# Mutating a nanobody against a bacterial globin-sensor protein

The starting design is a nanobody that sits against a largely helical surface of its target, a bacterial globin-sensor domain-containing protein.

Target sequence: MSERQVVDTDTAQEFMSQILDVVDVERLAGIATELEAKSAWFQERLTSAALASMTSDGFEELLGRVFATRGKTRKTLLAMPFEDVRAWMADLLYGDDELPVRFQRFADHLDGVADNLRIDFASELLHFNDPERHWLWTRWMWDPKTKTGSVPLVTYAEYDLGGETAAEVYMKIGRAVAFVHEVGGAAGFQTISRSIFGTDVFLCCVYVVYAYTVLKMRMTQEFNKVMPGLTEFCRRLLGLHRKGPQVAAAPGA

Starting nanobody: QVQLVESGGGMVQPGGSLRLSCAASGFPVRIISMHWVRRAPGKGPEWVSTILGRVDTTYYADSVKGRFTISRDNAKNTLYLQMNSLKPEDTALYYCAKSKYILSVDPSDIDYWGQGTQVTVSS

A model of the two together, with the target as the first chain:
């Protein structure tokens, strides 16, 4: 199956044109650079050796950099026996079994965490630790419960993103994202970044356009709430606003 | 060159049905948000319905919800409005409208309008 049979390149191109009407490509490239830095931070802390020596404080810092591990999810994960969670992360990232098996096993261990957030957490660990081999799958890319997300917005309707298990869907999303990445030149979003992070930013922007459209339809006369700009919303969805404590923090801006 | 041509209007009794068509050219209706907007005699434009580009998500004004259905046929490049259980207050000139964007419900994003087709609901 080729990318021309999965990805609607004309639609991806139109989305990129629409996005550039509201935000400069340089600002989007900045977000891709932030993702590169986040990934480098993950890669330093999630090597096999670093993970084996990770403390519970190090785990708490990691959760501060993951979008999915907010509020109750954070509390639930921190209440689990840390030695167990560390072993589960080691199996997910470096286990001997096939990726779908390890992915499903990790998600199944996280009792008390909502199903979508288990998946988001697993994919963030895999993706930011090895972005050239593993992909991101978050609710805003594809939500099987609501049948919404940015991936179906740029793929043909005939491409089935459904599955009986989280692992099955994860593998289908990976194939779709790989095909989306391959059309980045033709669709124009390679100008953000030639890396997979440029594709992540593009798909995030597509979702934000969708989310704002839906939100406008639900607003009332009383609801003139200030919405974040496209780039800030994208940064929130990508977990970039959730940096842990910083040594010698720069001035806010 | 973008062109929108509505048809299917006419006179119908209350409780009747009509199907409006909007033949589009110069762009694919598949990927662009499309709208129906109506203007009753002596009144300003009233949004009726929207279908989003790509995802076929639809929205309706409260006054027509449950009675009207927006749809499109991508192969024929045509937008439709199926109007059932018509009421006298549905009497208006109905316009097909194109957004400049794949996803938009904002009237200020409409860049092309048809000429309209008249719907008259009376005894």
């Amino acid at each position: 199956m080729s990318e021309r049979q999965v990805v609607d390149t004309d639609t991806a191109q139109e989305f990129m044109s629409q996005i550039l009407d509201v935000v400069d490509v340089e600002r989007l490239a900045g977000i891709a650079t932030e993702l590169e830095a986040k990934s480098a931070w993950f890669q330093e802390r999630l090597t096999s050796a670093a993970l084996a020596s990770m403390t519970s404080d190090g785990f708490e810092e990691l959760l501060g950099r993951v979008f999915a591990t907010r509020g109750k999810t954070r509390k639930t994960l921190l209440a689990m026996p840390f030695e167990d969670v560390r072993a589960w992360m080691a199996d997910l990232l470096y286990g001997d079994d096939e990726l779908p098996v390890r992915f499903q096993r990790f998600a199944d261990h996280l009792d008390g965490v909502a199903d979508n957030l288990r998946i988001d957490f697993a994919s963030e660990l895999l993706h930011f630790n090895d972005p050239e081999r593993h992909w991101l799958w978050t609710r805003w890319m594809w939500d099987p419960k609501t049948k919404t997300g940015s991936v179906p917005l740029v793929t043909y309707a005939e491409y089935d993103l459904g599955g009986e298990t989280a692992a099955e869907v994860y593998m289908k999303i990976g194939r779709a994202v790989a095909f989306v990445h391959e059309v980045g030149g033709a669709a124009g979003f390679q100008t953000i970044s030639r890396s997979i992070f440029g594709t992540d930013v593009f798909l995030c922007c597509v979702y934000v356009v969708y989310a704002y459209t839906v939100l406008k339809m639900r607003m009332t006369q009383e609801f003139n709430k200030v919405m974040p700009g496209l780039t800030e919303f994208c940064r929130r969805l990508l977990g970039l606003h959730r940096k842990g404590p910083q040594v010698a923090a720069a001035p806010g801006a | 060159q973008v062109q929108l041509v509505e048809s299917g209007g006419g006179m119908v009794q209350p409780g009747g049905s009509l199907r409006l068509s909007c033949a589009a050219s110069g762009f694919p209706v598949r990927i662009i948000s499309m709208h129906w907007v109506r203007r009753a005699p002596g009144k300003g434009p009233e949004w009726v319905s929207t279908i989003l580009g790509r995802v076929d998500t639809t929205y309706y004004a409260d006054s027509v919800k449950g009675r009207f259905t927006i749809s499109r046929d991508n192969a024929k490049n045509t937008l439709y409005l199926q109007m059932n259980s018509l009421k006298p207050e549905d009497t208006a000139l109905y316009y097909c409208a194109k957004s400049k964007y794949i996803l938009s419900v904002d009237p200020s994003d409409i860049d092309y309008w048809g000429q309209g087709t008249q719907v008259t609901v009376s005894s």

All structures and binding effects here are computed predictions, not measurements. Residues are numbered sequentially along each chain, not by an antibody scheme, and every mutation is in the binder.

The binder's CDR3 loop lays I102 and L103 against target F15, with Y101 and D106 making polar contacts on either side. Binder R30 in CDR1 and R54 in CDR2 both form salt bridges with target D8. Binder L52 rests on target T213, while binder W47 and Y59 meet target M217.

## Round 1: V105→T

V105 in CDR3 touches target T213, K216 and M217. Does threonine undermine what the starting design does well?

Prediction: No, it builds on it, and this variant becomes the incumbent, the best design so far. T105 keeps only target M217, while binder L103 gains target T213. A similarly sized but more polar side chain may let the loop settle differently.

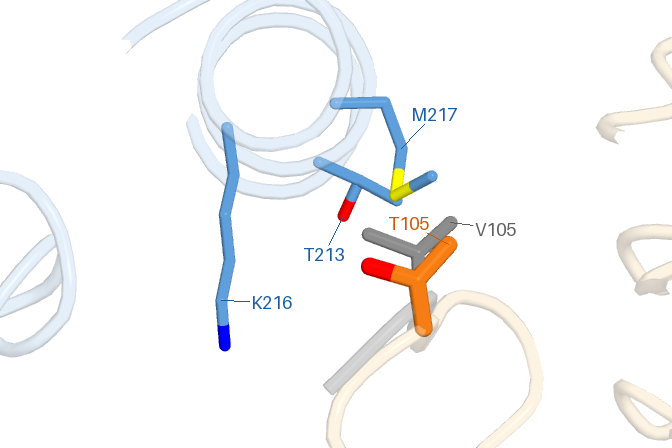
V105→T beside target T213, K216 and M217, with the old side chain gray, the new one orange and target residues blue. Only one of the repeated predictions is pictured each time, with dashes for its possible hydrogen bonds; the text goes by what most predictions agree on, which may be fewer bonds.

## Round 2: V55→L, Y59→L, S104→L and D106→Y

In CDR2, V55 grazes target L153 and Y59 contacts target M217. In CDR3, S104 brushes target T213 and D106 forms a salt bridge with target K216. Is the combined variant a better, worse or equivalent binder?

Prediction: A far worse binder. The new residues meet target Y210, M217, T213 and K216, respectively, but the salt bridge disappears. So do binder L103's backbone hydrogen bond to target Q18 and binder I102's contact with target T11. These losses may explain the drop, though no single mutation can be blamed.

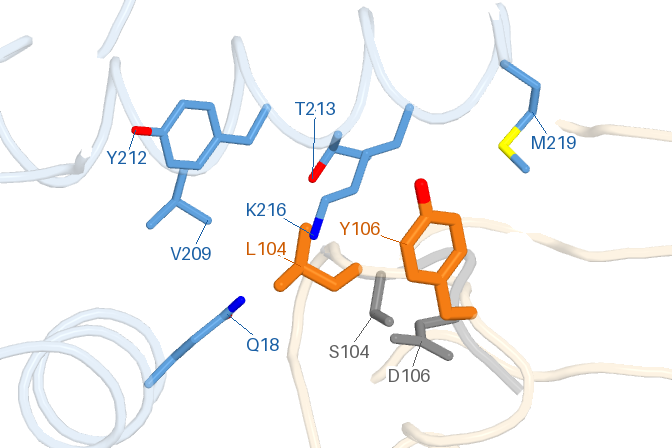
S104→L and D106→Y with target residues including Q18, T213 and K216.

## Round 3: R54→E

Besides pairing with target D8, binder R54 lies against target T11 and L153 and hydrogen-bonds to the target backbone at P152, L153 and T155. How does glutamate alter recognition?

Prediction: Recognition worsens. E54 hydrogen-bonds to target T11 but loses the backbone bonds and brings a negative charge near target D8, which probably repels it.

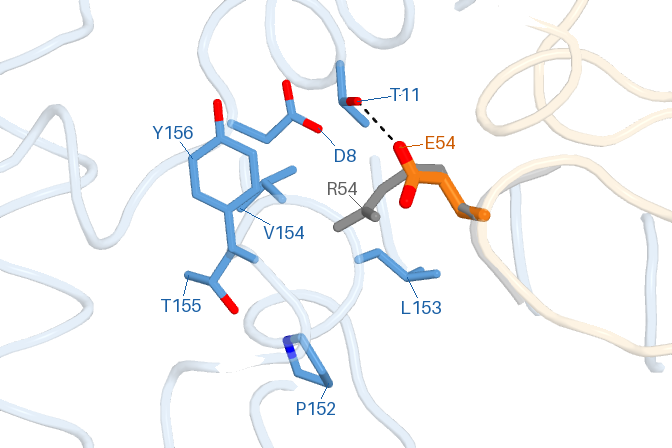
R54→E with target D8, T11 and P152 through Y156.

## Round 4: L103→D

L103 nestles among target F15, V209, Y210 and T213, and its backbone hydrogen-bonds to target Q18. Would aspartate count as affinity maturation?

Prediction: No, predicted affinity erodes sharply. The binder cannot be placed reliably, so its new contacts are unknown. Burying a charge in this mostly nonpolar patch is likely costly.

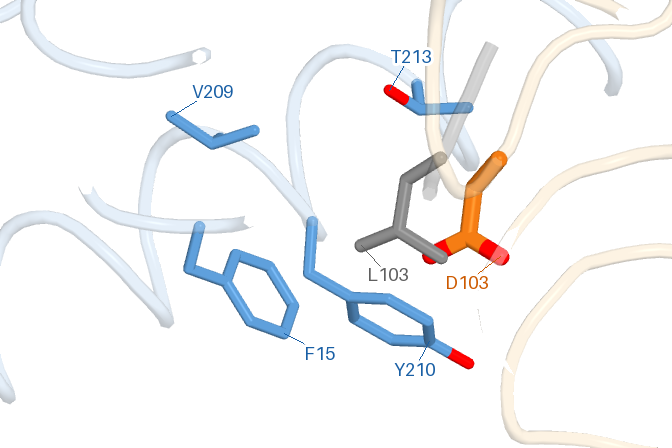
L103→D with target F15, V209, Y210 and T213.

## Round 5: L103→V

Valine keeps a nonpolar side chain where L103 meets target F15, V209, Y210 and T213. What happens to binding?

Prediction: It likely falls steeply, again with no dependable binding geometry. Hydrophobicity alone seems insufficient: valine is shorter and branches nearer the backbone, so it may not fill the space that leucine does.

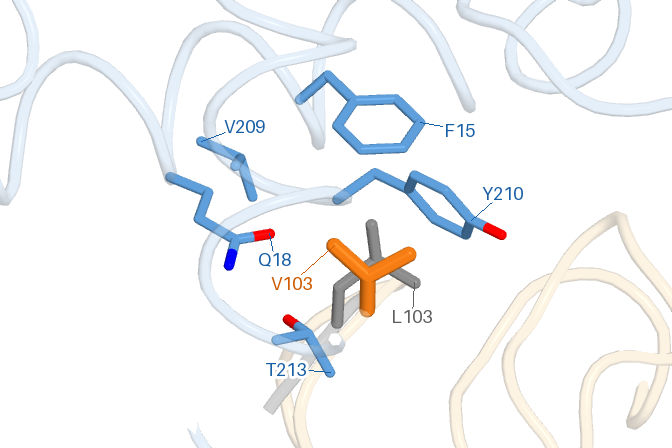
L103→V with target F15, Q18, V209, Y210 and T213.

## Round 6: Y101→E

Y101 in CDR3 leans on target Q18 and D21, hydrogen-bonding to the latter. Does glutamate undermine the incumbent?

Prediction: No, it keeps pace, though the incumbent stays. E101 still touches target Q18 but trades the hydrogen bond for a like charge near target D21. New contacts from binder I31 to target D10 and E14, and from binder I32 to target E14, may compensate.

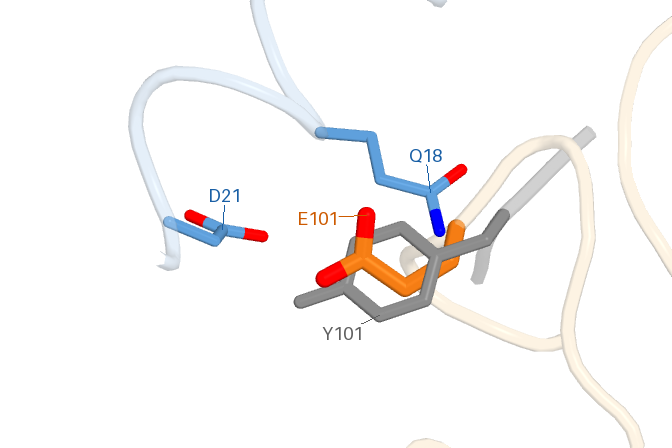
Y101→E beside target Q18 and D21.

## Round 7: R54→Q

Glutamine removes the charge from R54, which links target D8 to the target backbone around L153. How does recognition change?

Prediction: It is essentially unchanged, and R54 stays. Q54 retains contact with target T11 and a hydrogen bond to the backbone of target L153. The salt bridge therefore looks dispensable, suggesting that glutamate suffers mainly from its negative charge.

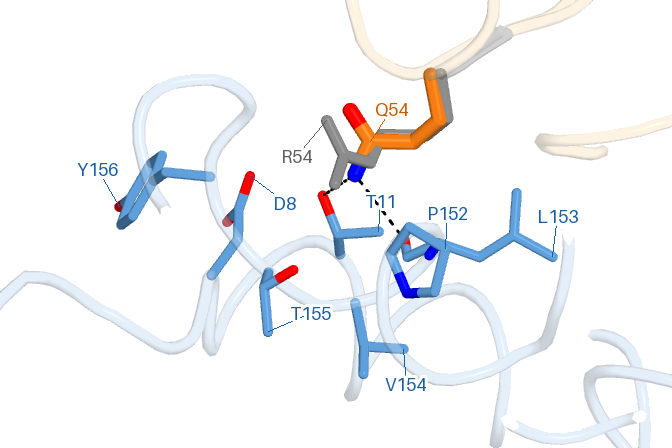
R54→Q with target D8, T11 and P152 through Y156.

## Round 8: I102→N

I102 in CDR3 lies along a target helix, touching its T11, E14 and F15. Would asparagine mature affinity?

Prediction: No, modelled affinity declines. N102 keeps target E14 and F15 but loses target T11. A polar amide probably covers this surface less well than isoleucine's hydrocarbon.

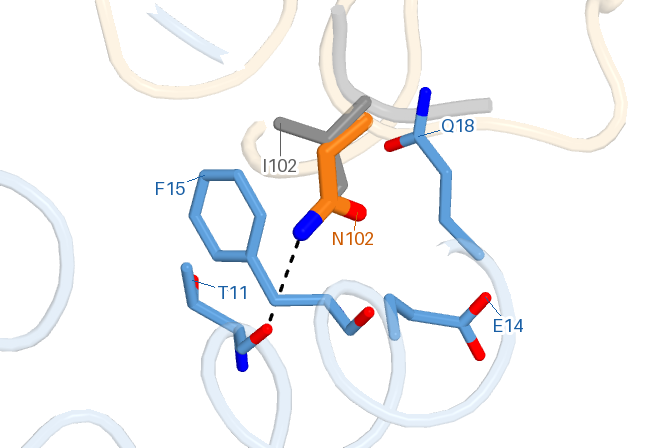
I102→N with target T11, E14, F15 and Q18.

## Round 9: T57→I

T57 in CDR2 makes no consistent contact with the target. What happens to binding with isoleucine here?

Prediction: It likely goes up, and I57 joins the incumbent. The new side chain reaches target Y210, whose aromatic ring plausibly suits a larger, nonpolar partner.

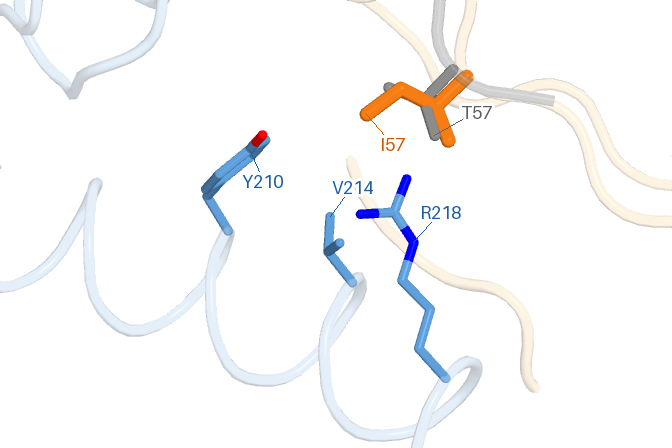
T57→I with target Y210, V214 and R218.

## Round 10: R54→K

Lysine preserves the charge that R54 offers target D8, with fewer hydrogen-bond donors for the target backbone. Does it undermine the incumbent?

Prediction: No, it holds level, and R54 is retained. K54 keeps the salt bridge and the contacts with target T11 and L153, but bonds to the backbone only at target T155. As with glutamine, arginine's full network appears unnecessary.

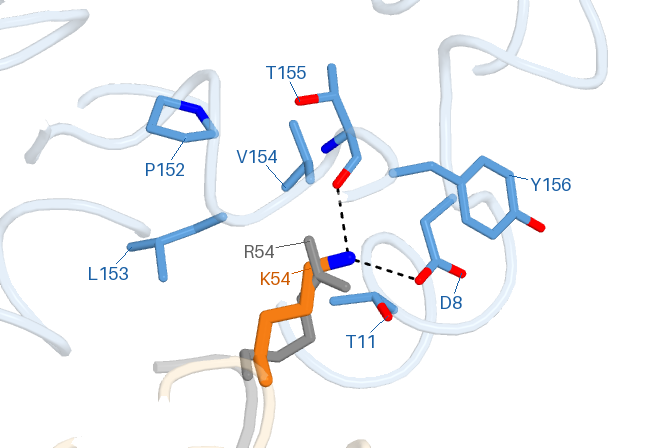
R54→K with target D8, T11 and P152 through Y156.

## Round 11: I57→F

I57 rests against target Y210. Does phenylalanine make a better, worse or equivalent binder?

Prediction: A better binder, and the new incumbent. F57 spans target Y210 and V214. Elsewhere, binder I31 gains target D10 and E14, and binder I32 gains target E14. The ring may help by covering more nonpolar surface.

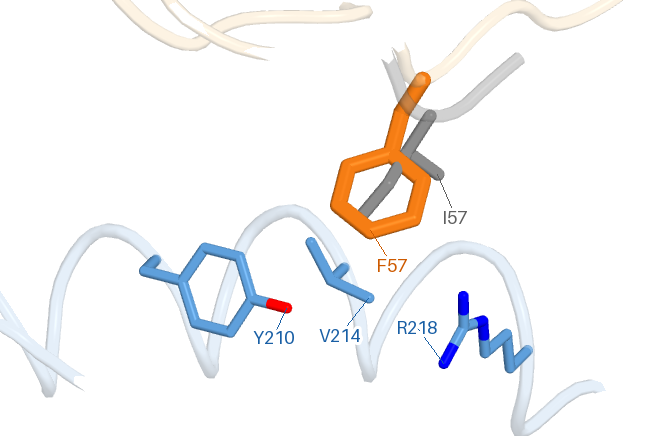
I57→F with target Y210, V214 and R218.

## Round 12: V29→I, I32→A, F57→I and T105→V

In CDR1, V29 has no lasting target contact and I32 touches target E14. Binder F57 covers target Y210 and V214, and binder T105 meets target M217. How do these mutations together alter recognition?

Prediction: Recognition improves, and all four enter the incumbent. Binder I29, A32 and V105 make no persistent target contact, and I57 keeps only target Y210. Binder R30 gains a salt bridge to target D10, while binder R54 loses its bridge to target D8. The contacts do not clearly explain the gain, and no mutation can be credited alone.

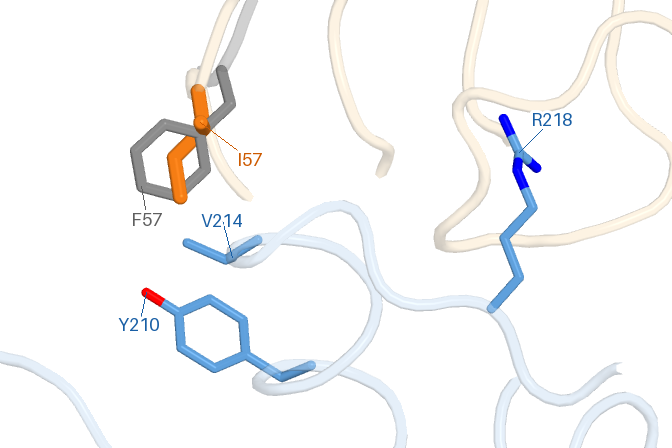
F57→I with target Y210, V214 and R218.

## Round 13: Y101→T

Y101 still contacts target Q18 and hydrogen-bonds to target D21. Would threonine be an affinity-maturing change?

Prediction: No, affinity is expected to drop. T101 touches only target Q18. Because glutamate also gives up the hydrogen bond, without penalty in an earlier incumbent, threonine's short, branched shape may be the problem.

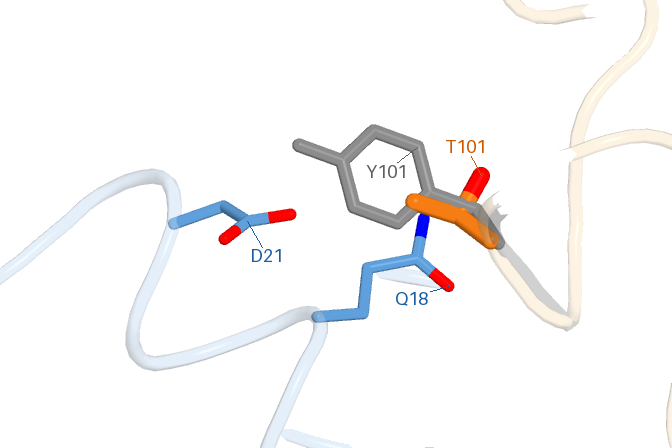
Y101→T beside target Q18 and D21.

## Round 14: V105→A

In this incumbent, V105 has no regular partner on the target. What happens to binding with alanine?

Prediction: It likely stays put, and V105 remains. A105 touches target M217, but side-chain bulk here seems to matter little in this background.

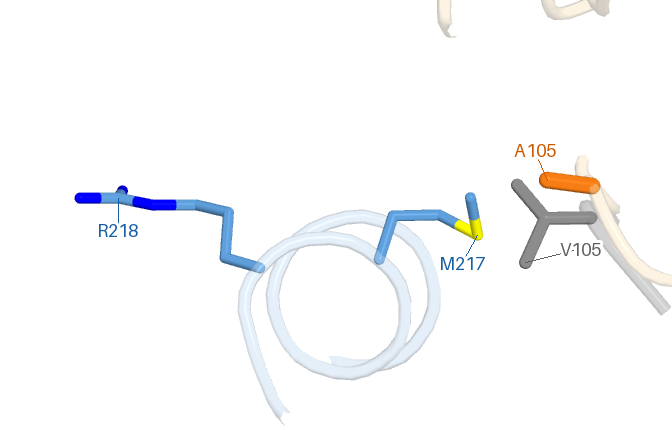
V105→A beside target M217 and R218.

## Round 15: I31→V, I57→T, I102→V and S104→N

Binder I31 touches target E14, and I57 meets target Y210. Binder I102 covers target T11, E14 and F15, while binder S104 skims target T213. Does this set undermine the incumbent?

Prediction: Yes, it does, so the incumbent stands. T57 loses target Y210 and V102 loses target T11, while N104 still only skims target T213. V31 adds target D10 and T11, V102 gains a backbone hydrogen bond to target Q18, and binder R54 regains target D8. The lost packing plausibly outweighs these gains, consistent with rounds 8 and 9, but the effects cannot be separated.

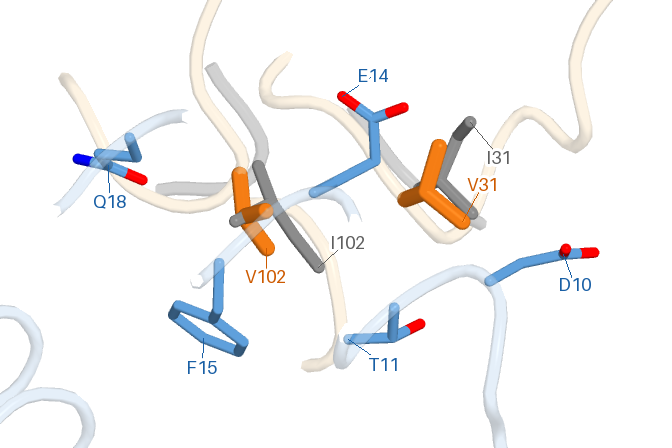
I102→V and I31→V with target D10, T11, E14, F15 and Q18.

## The final design

The overall best is the round 12 design, predicted to bind far better than the start. Its net mutations are V29→I, I32→A and T57→I, with position 105 back to valine.

Final nanobody: QVQLVESGGGMVQPGGSLRLSCAASGFPIRIASMHWVRRAPGKGPEWVSTILGRVDITYYADSVKGRFTISRDNAKNTLYLQMNSLKPEDTALYYCAKSKYILSVDPSDIDYWGQGTQVTVSS

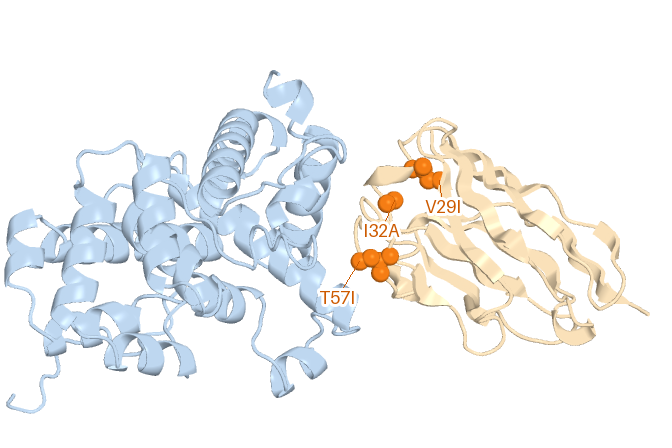
The final complex, with the target pale blue, the binder pale orange and side chains that differ from the start as orange spheres.

## What this target wants from a binder

The predictions favor a nonpolar CDR3 core: leucine at binder position 103 against target F15, V209 and Y210, and isoleucine at binder position 102 along target T11, E14 and F15. They also favor a large hydrophobic residue at binder position 57 facing target Y210. Phenylalanine beats isoleucine in direct comparison, although the best design carries isoleucine.

Around that core, binder position 54 accepts arginine, lysine or glutamine, all able to donate hydrogen bonds to the target backbone, and position 101 accepts tyrosine or glutamate. The final model also pairs binder R30 with target D8 and D10, and binder D106 with target R218, though neither position is tested alone.

The predictions disfavor aspartate or valine at binder position 103 most strongly, followed by asparagine at 102, glutamate at 54 and threonine at 57 or 101.